A binder for this site on the sporulation protein YabP faces a mixed surface. Its strands and loops offer greasy side chains that favor burial, alongside backbone groups and charges that need new partners whenever water is displaced.

Target sequence: MEFEHKMEGQTQIVTLKNRKNLEITGIKKIESLNSEEFFIHTNLGDMLVRGEQLEMQHLDIEKGILWINGLVYSIEYVESLKKNKNKSSFMGKLFK

Starting design, a 93-residue minibinder: MNEEVKKQLEKFGDFIEDLLERNAPSRSEKKLRATGRQVKRVALKNLQYAADKYAEENGVPSLDKEVKEAQKILRKKYKKLMKRLLKELEEKQ

Backbone model:
């Protein structure tokens, strides 16, 4: 059974080649980026990519595809639920 | 201007503006300029890519001329935005 927008919006592929060429699908929004970190809103949750000399190589806004080149250290889904209380914001900490 | 190219120009203009405005307050001038160059480069390249894909999928003639005009507009918007953001950053120091 094919579900509508919601189910398709929850499909994602992450491909990392040689620890240097990263392709991510399911991108909703790039929250922030620099040469050491990309913070990305995706259909499966927020994602933090850390590395060195990271550069955005390609972005297809309509299909939600992002290619990042550089030396990748980590790719992490971030489960920071901020709606609330006590928050030293996890995201603010990562980008300062 | 072709409606698809105009739509892509607006999308990439919004992308640049939204991303840089969110990232400017927490950046140094050097880092903001570096992020801006990266974002501008990708936006200009992918505006061309999106127009090429549209033309191929819809069997229409090349849109290169209209893309070049849209890229000029996007560069002007980028310059104006960066000038404003850098001025605001300096004033908050």
């Amino acid at each position: 059974m094919e579900f509508e927008h919601k189910m398709e919006g929850q499909t994602q592929i992450v491909t990392l080649k040689n620890r240097k060429n990263l392709e991510i699908t399911g991108i909703k929004k790039i929250e922030s980026l620099n040469s050491e970190e990309f913070f990305i809103h995706t259909n499966l949750g927020d994602m933090l990519v850390r590395g060195e000399q990271l550069e955005m190589q390609h972005l297809d806004i309509e299909k939600g595809i992002l290619w990042i080149n550089g030396l990748v250290y980590s790719i992490e889904y971030v489960e920071s639920l901020k709606k609330n209380k006590n928050k030293s914001s996890f995201m603010g900490k990562l980008f300062k | 201007m072709n409606e698809e190219v105009k739509k892509q120009l607006e999308k990439f203009g919004d992308f640049i503006e939204d991303l840089l405005e969110r990232n400017a307050p927490s950046r140094s001038e050097k880092k903001l300029r570096a992020t801006g160059r990266q974002v501008k480069r990708v936006a200009l390249k992918n505006l061309q890519y999106a127009a090429d894909k549209y033309a191929e999928e819809n069997g229409v003639p090349s849109l290169d001329k209209e893309v070049k005009e849209a890229q000029k507009i996007l560069r002007k918007k980028y310059k104006k935005l960066m000038k404003r953001l850098l001025k605001e950053l300096e004033e908050k120091q």

Nothing here is measured; every structure and every effect on binding is a computed prediction. Each mutant is built on, and compared with, the best binder so far, called the working design.

## Mutant 1: Phe12 to Tyr

Q: Suppose the binder's Phe12 is changed to Tyr. What happens to binding?

A: Probably very little. In the first helix, either ring rests against target Ile61. The new hydroxyl can donate a hydrogen bond, and one forms to the target's Leu59 backbone, but binder Arg22 loses its packing with target Lys29. The working design keeps Phe.

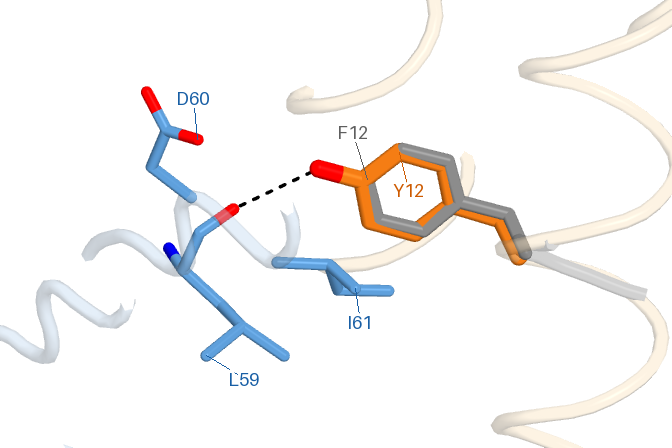
Phe12 to Tyr near target Leu59, Asp60 and Ile61, with the old side chain gray, the new one orange and target residues blue. These views use one predicted model apiece and draw its polar contacts as dashes; only those that persist from model to model count as bonds in the text.

## Mutant 2: Tyr49 to Lys

Q: How does changing the binder's Tyr49 to Lys affect binding?

A: It is predicted to erode binding. Tyr49, in the second helix, lies against target His58, whereas Lys finds no lasting partner. Binder Lys45 also loses its hydrogen bond to the target's Gln57 backbone. A flat ring probably suits the histidine better than a flexible, charged chain, and Tyr stays.

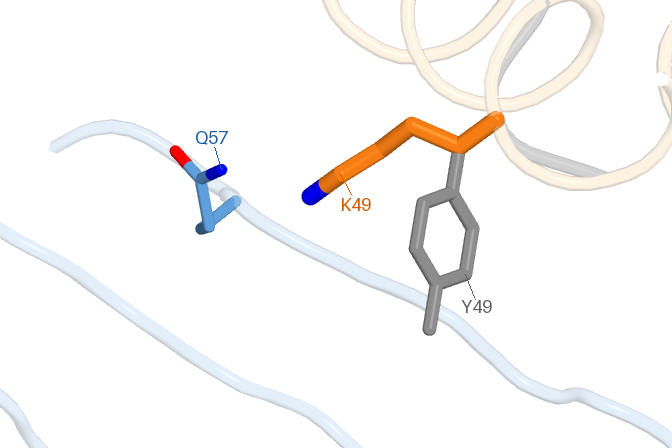
Tyr49 to Lys near target Gln57, with the old binder laid onto the new pose.

## Mutant 3: Arg27 to Leu

Q: Does Arg27 to Leu in the binder improve recognition of the target?

A: No; predicted recognition is about the same. Arg27, in the loop between the first two helices, hydrogen-bonds to the backbone of target Leu33. Leu cannot do this, although binder Leu19 now touches Leu33. The bond seems dispensable, but the mutation is not adopted.

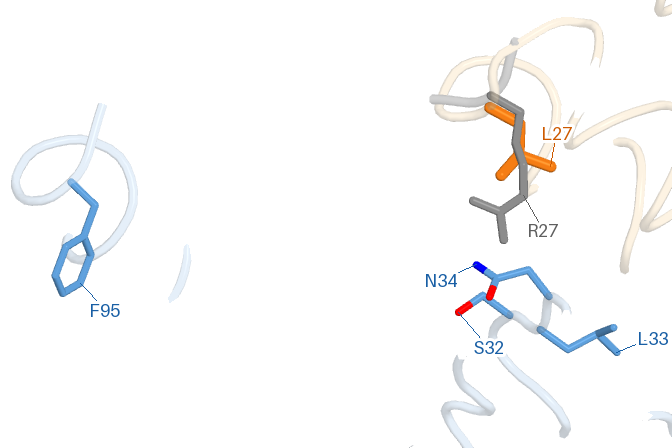
Arg27 to Leu near target Ser32, Leu33, Asn34 and Phe95.

## Mutant 4: Phe15 to Leu

Q: If Leu replaces the binder's Phe15, what becomes of binding?

A: It probably weakens. From the first helix, Phe15 spans a hydrophobic patch of target Ile30, Met56, Leu59 and Ile61. The smaller Leu reaches only Leu59, and binder Arg27 loses its backbone bond to target Leu33. Greasiness alone appears insufficient without the ring's reach, so Phe remains.

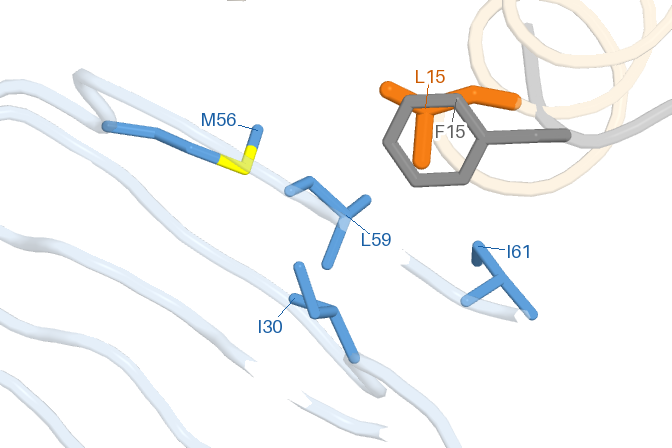
Phe15 to Leu among target Ile30, Met56, Leu59 and Ile61.

## Mutant 5: Val42 to Lys

Q: What does Val42 to Lys in the binder do to binding?

A: It lowers predicted binding. Val42, in the second helix, nestles against target Met56. With Lys, the binder's placement becomes uncertain, so no new contacts can be described. A long, charged side chain is plausibly hard to bury in this nonpolar spot. Val is retained.

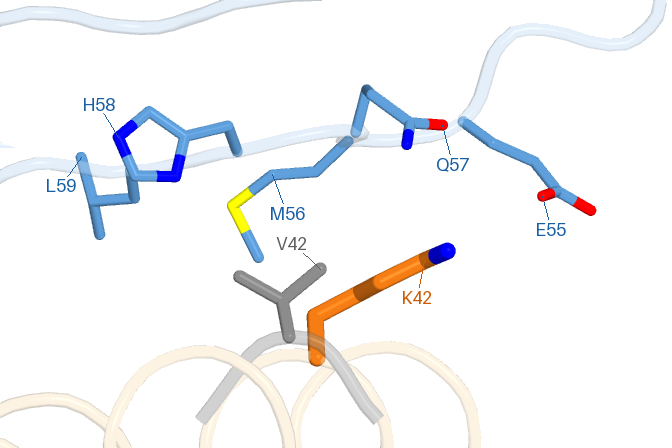
Val42 to Lys beside the target stretch from Glu55 to Leu59.

## Mutant 6: Asn46 to Gln

Q: Is the target recognized better when the binder's Asn46 becomes Gln?

A: Yes, predicted recognition improves. Both amides, on the second helix, hydrogen-bond to target His58 and touch His58 and Leu59. The longer Gln gives up a bond to the Leu59 backbone, while binder Lys31 gains one to the backbone of target Lys96. This exchange does not clearly explain the gain. Gln46 enters the working design.

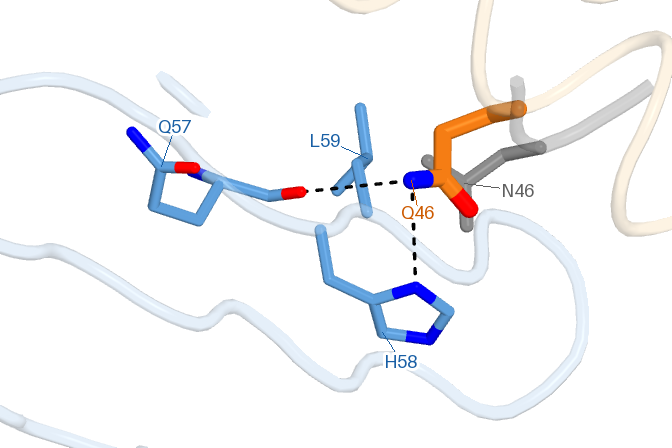
Asn46 to Gln near target Gln57, His58 and Leu59.

## Mutant 7: Thr35 to Val

Q: Suppose Val takes the place of the binder's Thr35. How does binding respond?

A: It is likely to weaken. Thr35, in the second helix, both touches target Leu33 and hydrogen-bonds to its backbone. Val has nearly the same shape and preserves the packing, but has a methyl in place of the hydroxyl. That points to the hydrogen bond as the valuable part. Thr stays.

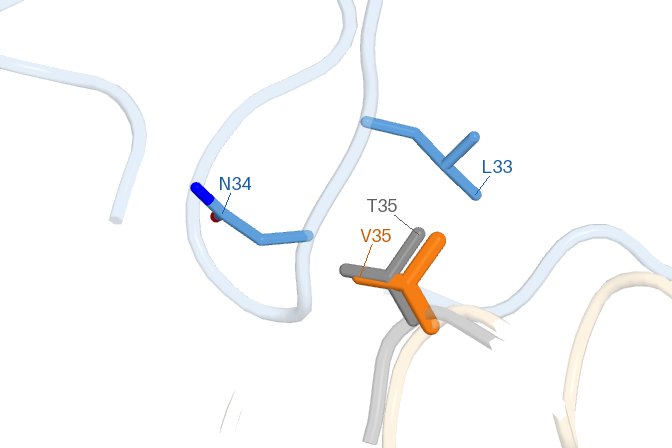
Thr35 to Val near target Leu33 and Asn34.

## Mutant 8: Phe15 to Trp

Q: How does the binder's Phe15 to Trp mutation change binding?

A: It erodes modelled binding. Trp still meets target Met56, Leu59 and Ile61 but misses Ile30. Binder Gln8 loses its hydrogen bond to target Glu62, and binder Glu4 no longer sits near that like charge. With both a smaller and a larger residue faring worse, the patch seems to fit Phe, which is kept.

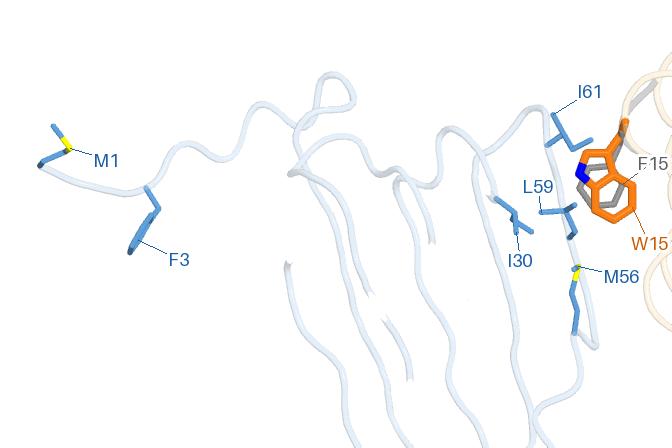
Phe15 to Trp with target Ile30, Met56, Leu59 and Ile61 among the residues drawn.

## Mutant 9: Leu19 to Met

Q: Does Leu19 to Met give the binder better recognition of the target?

A: No, predicted recognition worsens sharply. Either residue, in the first helix, contacts target Ile30 and Leu33, but binder Phe15 now loses touch with Ile30. Flexible Met may support this hydrophobic cluster less well, though the contacts hardly account for so large a drop. Leu remains.

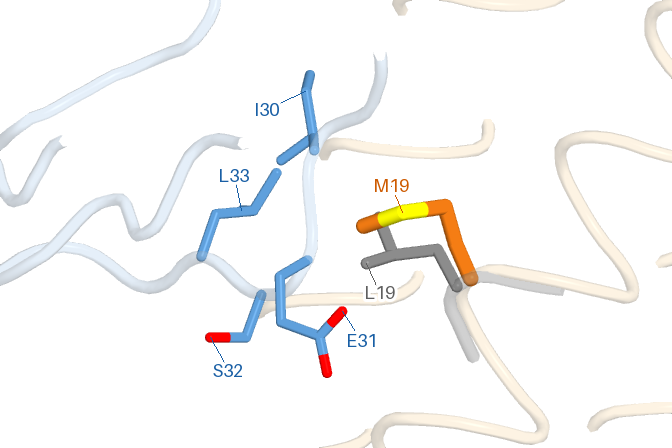
Leu19 to Met beside target Ile30, Glu31, Ser32 and Leu33.

## Mutant 10: Asn23 to His

Q: If the binder's Asn23 is swapped for His, what happens to binding?

A: It probably weakens a great deal. Asn23, at the end of the first helix, hydrogen-bonds to the backbone of target Glu31 and rests against Ser32. His bonds to the Glu31 side chain instead and touches target Phe95, while binder Asp18 gains a salt bridge to target Lys29. These apparently cannot replace the small amide's fit against the strand, so Asn stays.

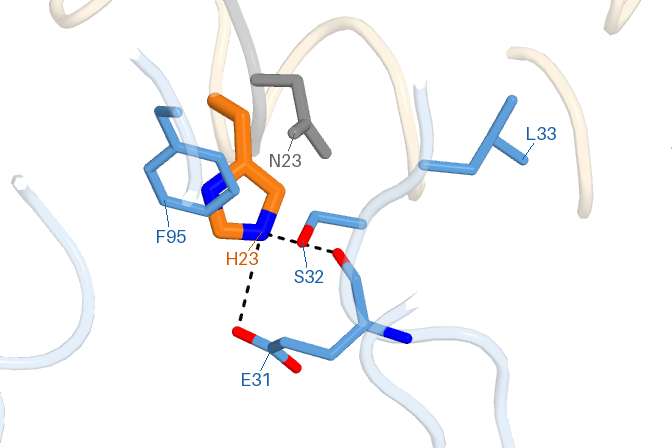
Asn23 to His near target Glu31, Ser32, Leu33 and Phe95.

## Mutant 11: Phe12 to Tyr

Q: With Gln46 now in the binder, how does Phe12 to Tyr affect binding?

A: It boosts predicted binding. The ring still lies against target Ile61, and Tyr hydrogen-bonds to the backbone of both Leu59 and Ile61. Binder Val42 gains contact with target His58 and Leu59. Target Met56 trades binder Phe15 for Gln38, and binder Arg41 loses its salt bridge to target Glu55.

The same mutation was neutral with Asn46, which itself bonded to the Leu59 backbone, so Gln46 may leave more room for the hydroxyl. Tyr12 joins the working design.

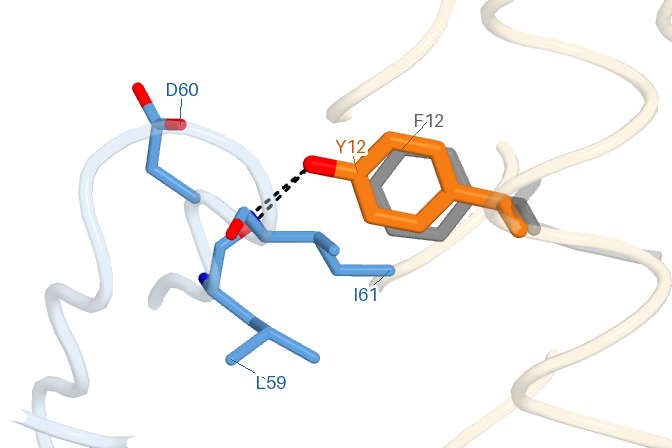
Phe12 to Tyr beside target Leu59, Asp60 and Ile61.

## Mutant 12: Asn23 to Arg

Q: Does the binder recognize the target better with Asn23 changed to Arg?

A: No, recognition is expected to worsen. Arg only grazes target Glu31 and Ser32, without Asn's backbone bond. Binder Arg27 also loses its bond to target Leu33, and binder Phe15 replaces Gln38 against target Met56. As with His, a larger residue seems unable to reproduce the close fit. Asn is retained.

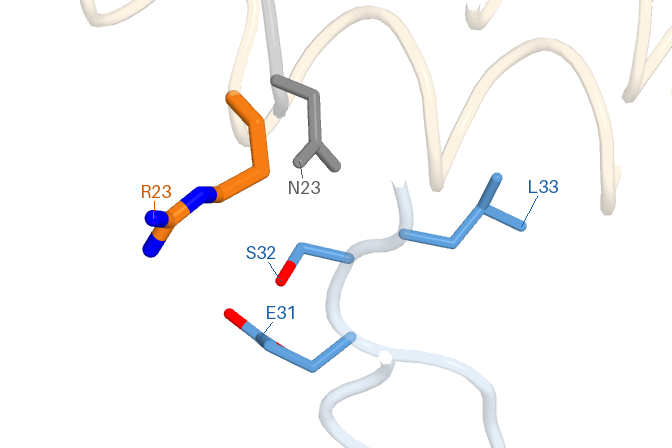
Asn23 to Arg near target Glu31, Ser32 and Leu33.

## Mutant 13: Arg27 to Gln

Q: Suppose the binder's Arg27 becomes Gln. What happens to binding?

A: Little change is likely. The shorter Gln merely brushes target Leu33 and drops the backbone bond, while binder Arg41 recovers its salt bridge to target Glu55. Together with the Leu mutant, this suggests a tolerant loop position. The working design keeps Arg.

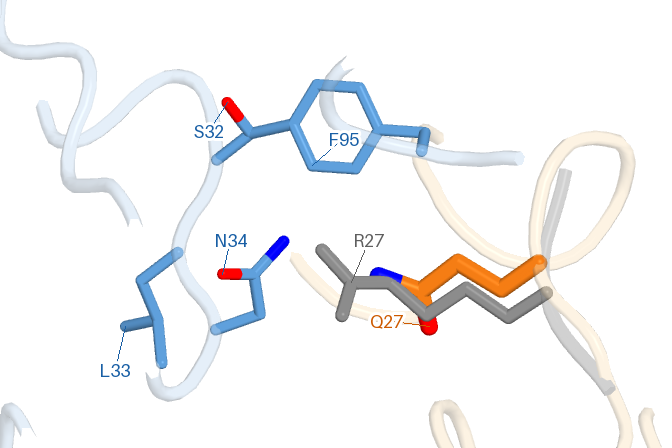
Arg27 to Gln near target Ser32, Leu33, Asn34 and Phe95.

## Mutant 14: Thr35 to Phe

Q: What effect does the binder's Thr35 to Phe mutation have on binding?

A: It severely erodes predicted binding. Thr's packing and backbone bond at target Leu33 give way to a complex that cannot be modelled reliably. Phe lacks the hydroxyl, as Val does, and its bulk may also crowd the strand. Thr stays.

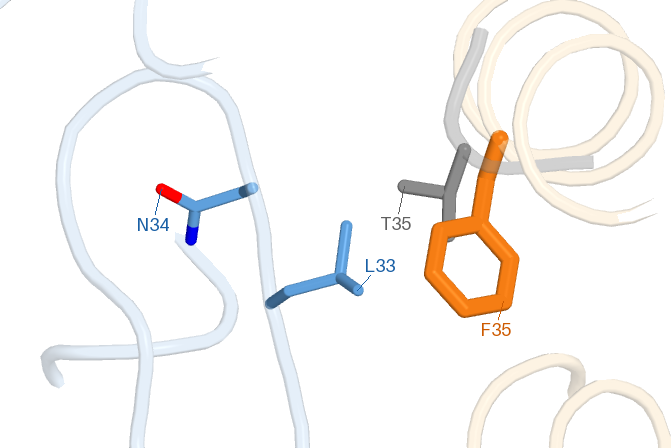
Thr35 to Phe near target Leu33 and Asn34.

## Mutant 15: Phe15 to Gln

Q: Does Phe15 to Gln in the binder improve recognition?

A: No, predicted recognition is far worse. In the working design, Phe15 covers target Ile30, Leu59 and Ile61; with Gln, no dependable binding arrangement emerges. A polar amide is probably a poor partner for these nonpolar side chains. Phe remains.

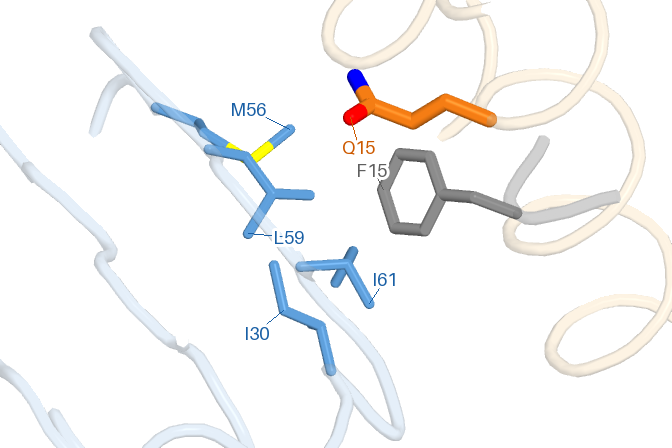
Phe15 to Gln among target Ile30, Met56, Leu59 and Ile61.

## Mutant 16: Lys11 to Ile

Q: If Ile is introduced in place of the binder's Lys11, how does binding fare?

A: It is likely to improve. Lys11, in the first helix, forms a salt bridge with target Glu62 in the starting design, but by now simply leans on Ile61 and Glu62. Ile keeps that packing, while binder Gln46 loses contact with target Leu59. A branched hydrocarbon may suit Ile61 better, although no new contact confirms this. Ile11 is carried forward.

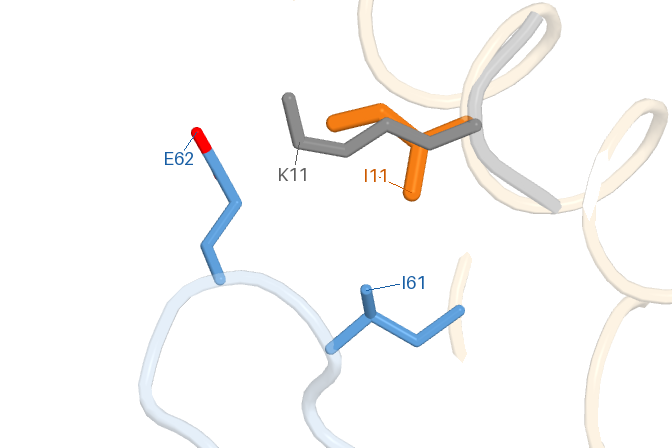
Lys11 to Ile near target Ile61 and Glu62.

## Mutant 17: Leu19 to Phe

Q: How does Leu19 to Phe in the binder alter binding?

A: It leaves predicted binding about as it is. Leu here touches target Ile30, and the ring extends to Ser32 and Leu33 as well, while binder Arg22 loses its packing with target Glu31. There is evidently room for a ring, so size alone is unlikely to explain the Met result. Leu is kept.

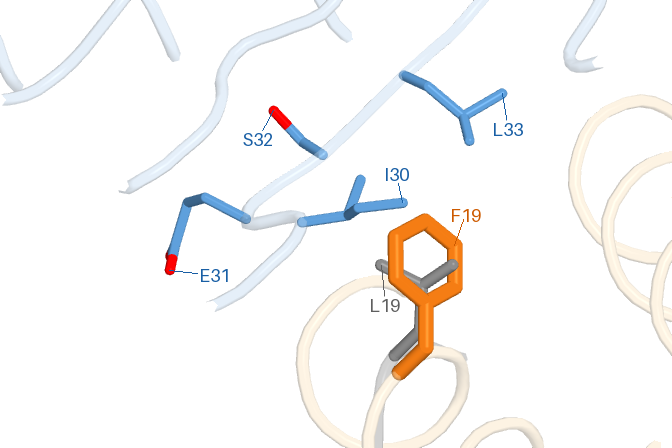
Leu19 to Phe beside target Ile30, Glu31, Ser32 and Leu33.

## What the target wants

The best design combines Asn46 to Gln, Phe12 to Tyr and Lys11 to Ile. It is predicted to bind far better than the starting design, with a confidently modelled interface.

Final design: MNEEVKKQLEIYGDFIEDLLERNAPSRSEKKLRATGRQVKRVALKQLQYAADKYAEENGVPSLDKEVKEAQKILRKKYKKLMKRLLKELEEKQ

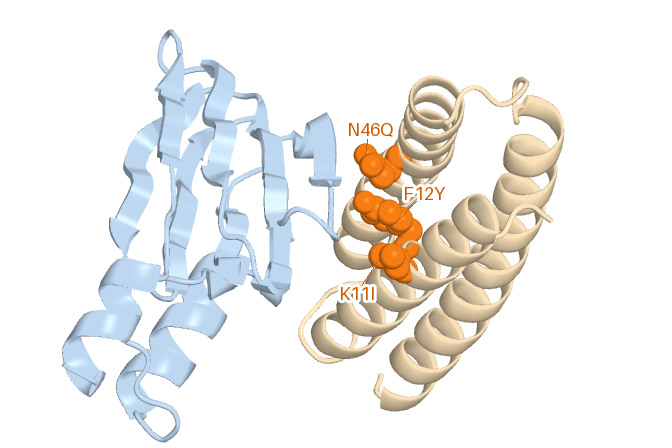
The final complex, with the target pale blue, the binder pale orange and side chains that differ from the start as orange spheres.

The predictions favor close hydrophobic cover for target Ile30, Leu59 and Ile61. On the binder, that means Phe at position 15, Ile at 11, and Leu or Phe at 19. In the second helix, they favor compact, nonpolar Val42 against target Met56 and the Tyr49 ring against target His58.

Around this core, they favor polar groups that reach the target's backbone: binder Asn23 to Glu31, Thr35 to Leu33, and Tyr12 to Leu59 and Ile61. Tyr12 helps only once Gln46 is present, although Gln46 has no steady target contact in the final model. Binder position 27 accepts Arg, Leu or Gln.

The models argue against Leu, Trp or Gln at binder position 15, Met at 19, larger residues at 23, losing the hydroxyl at 35, and Lys at 42 or 49.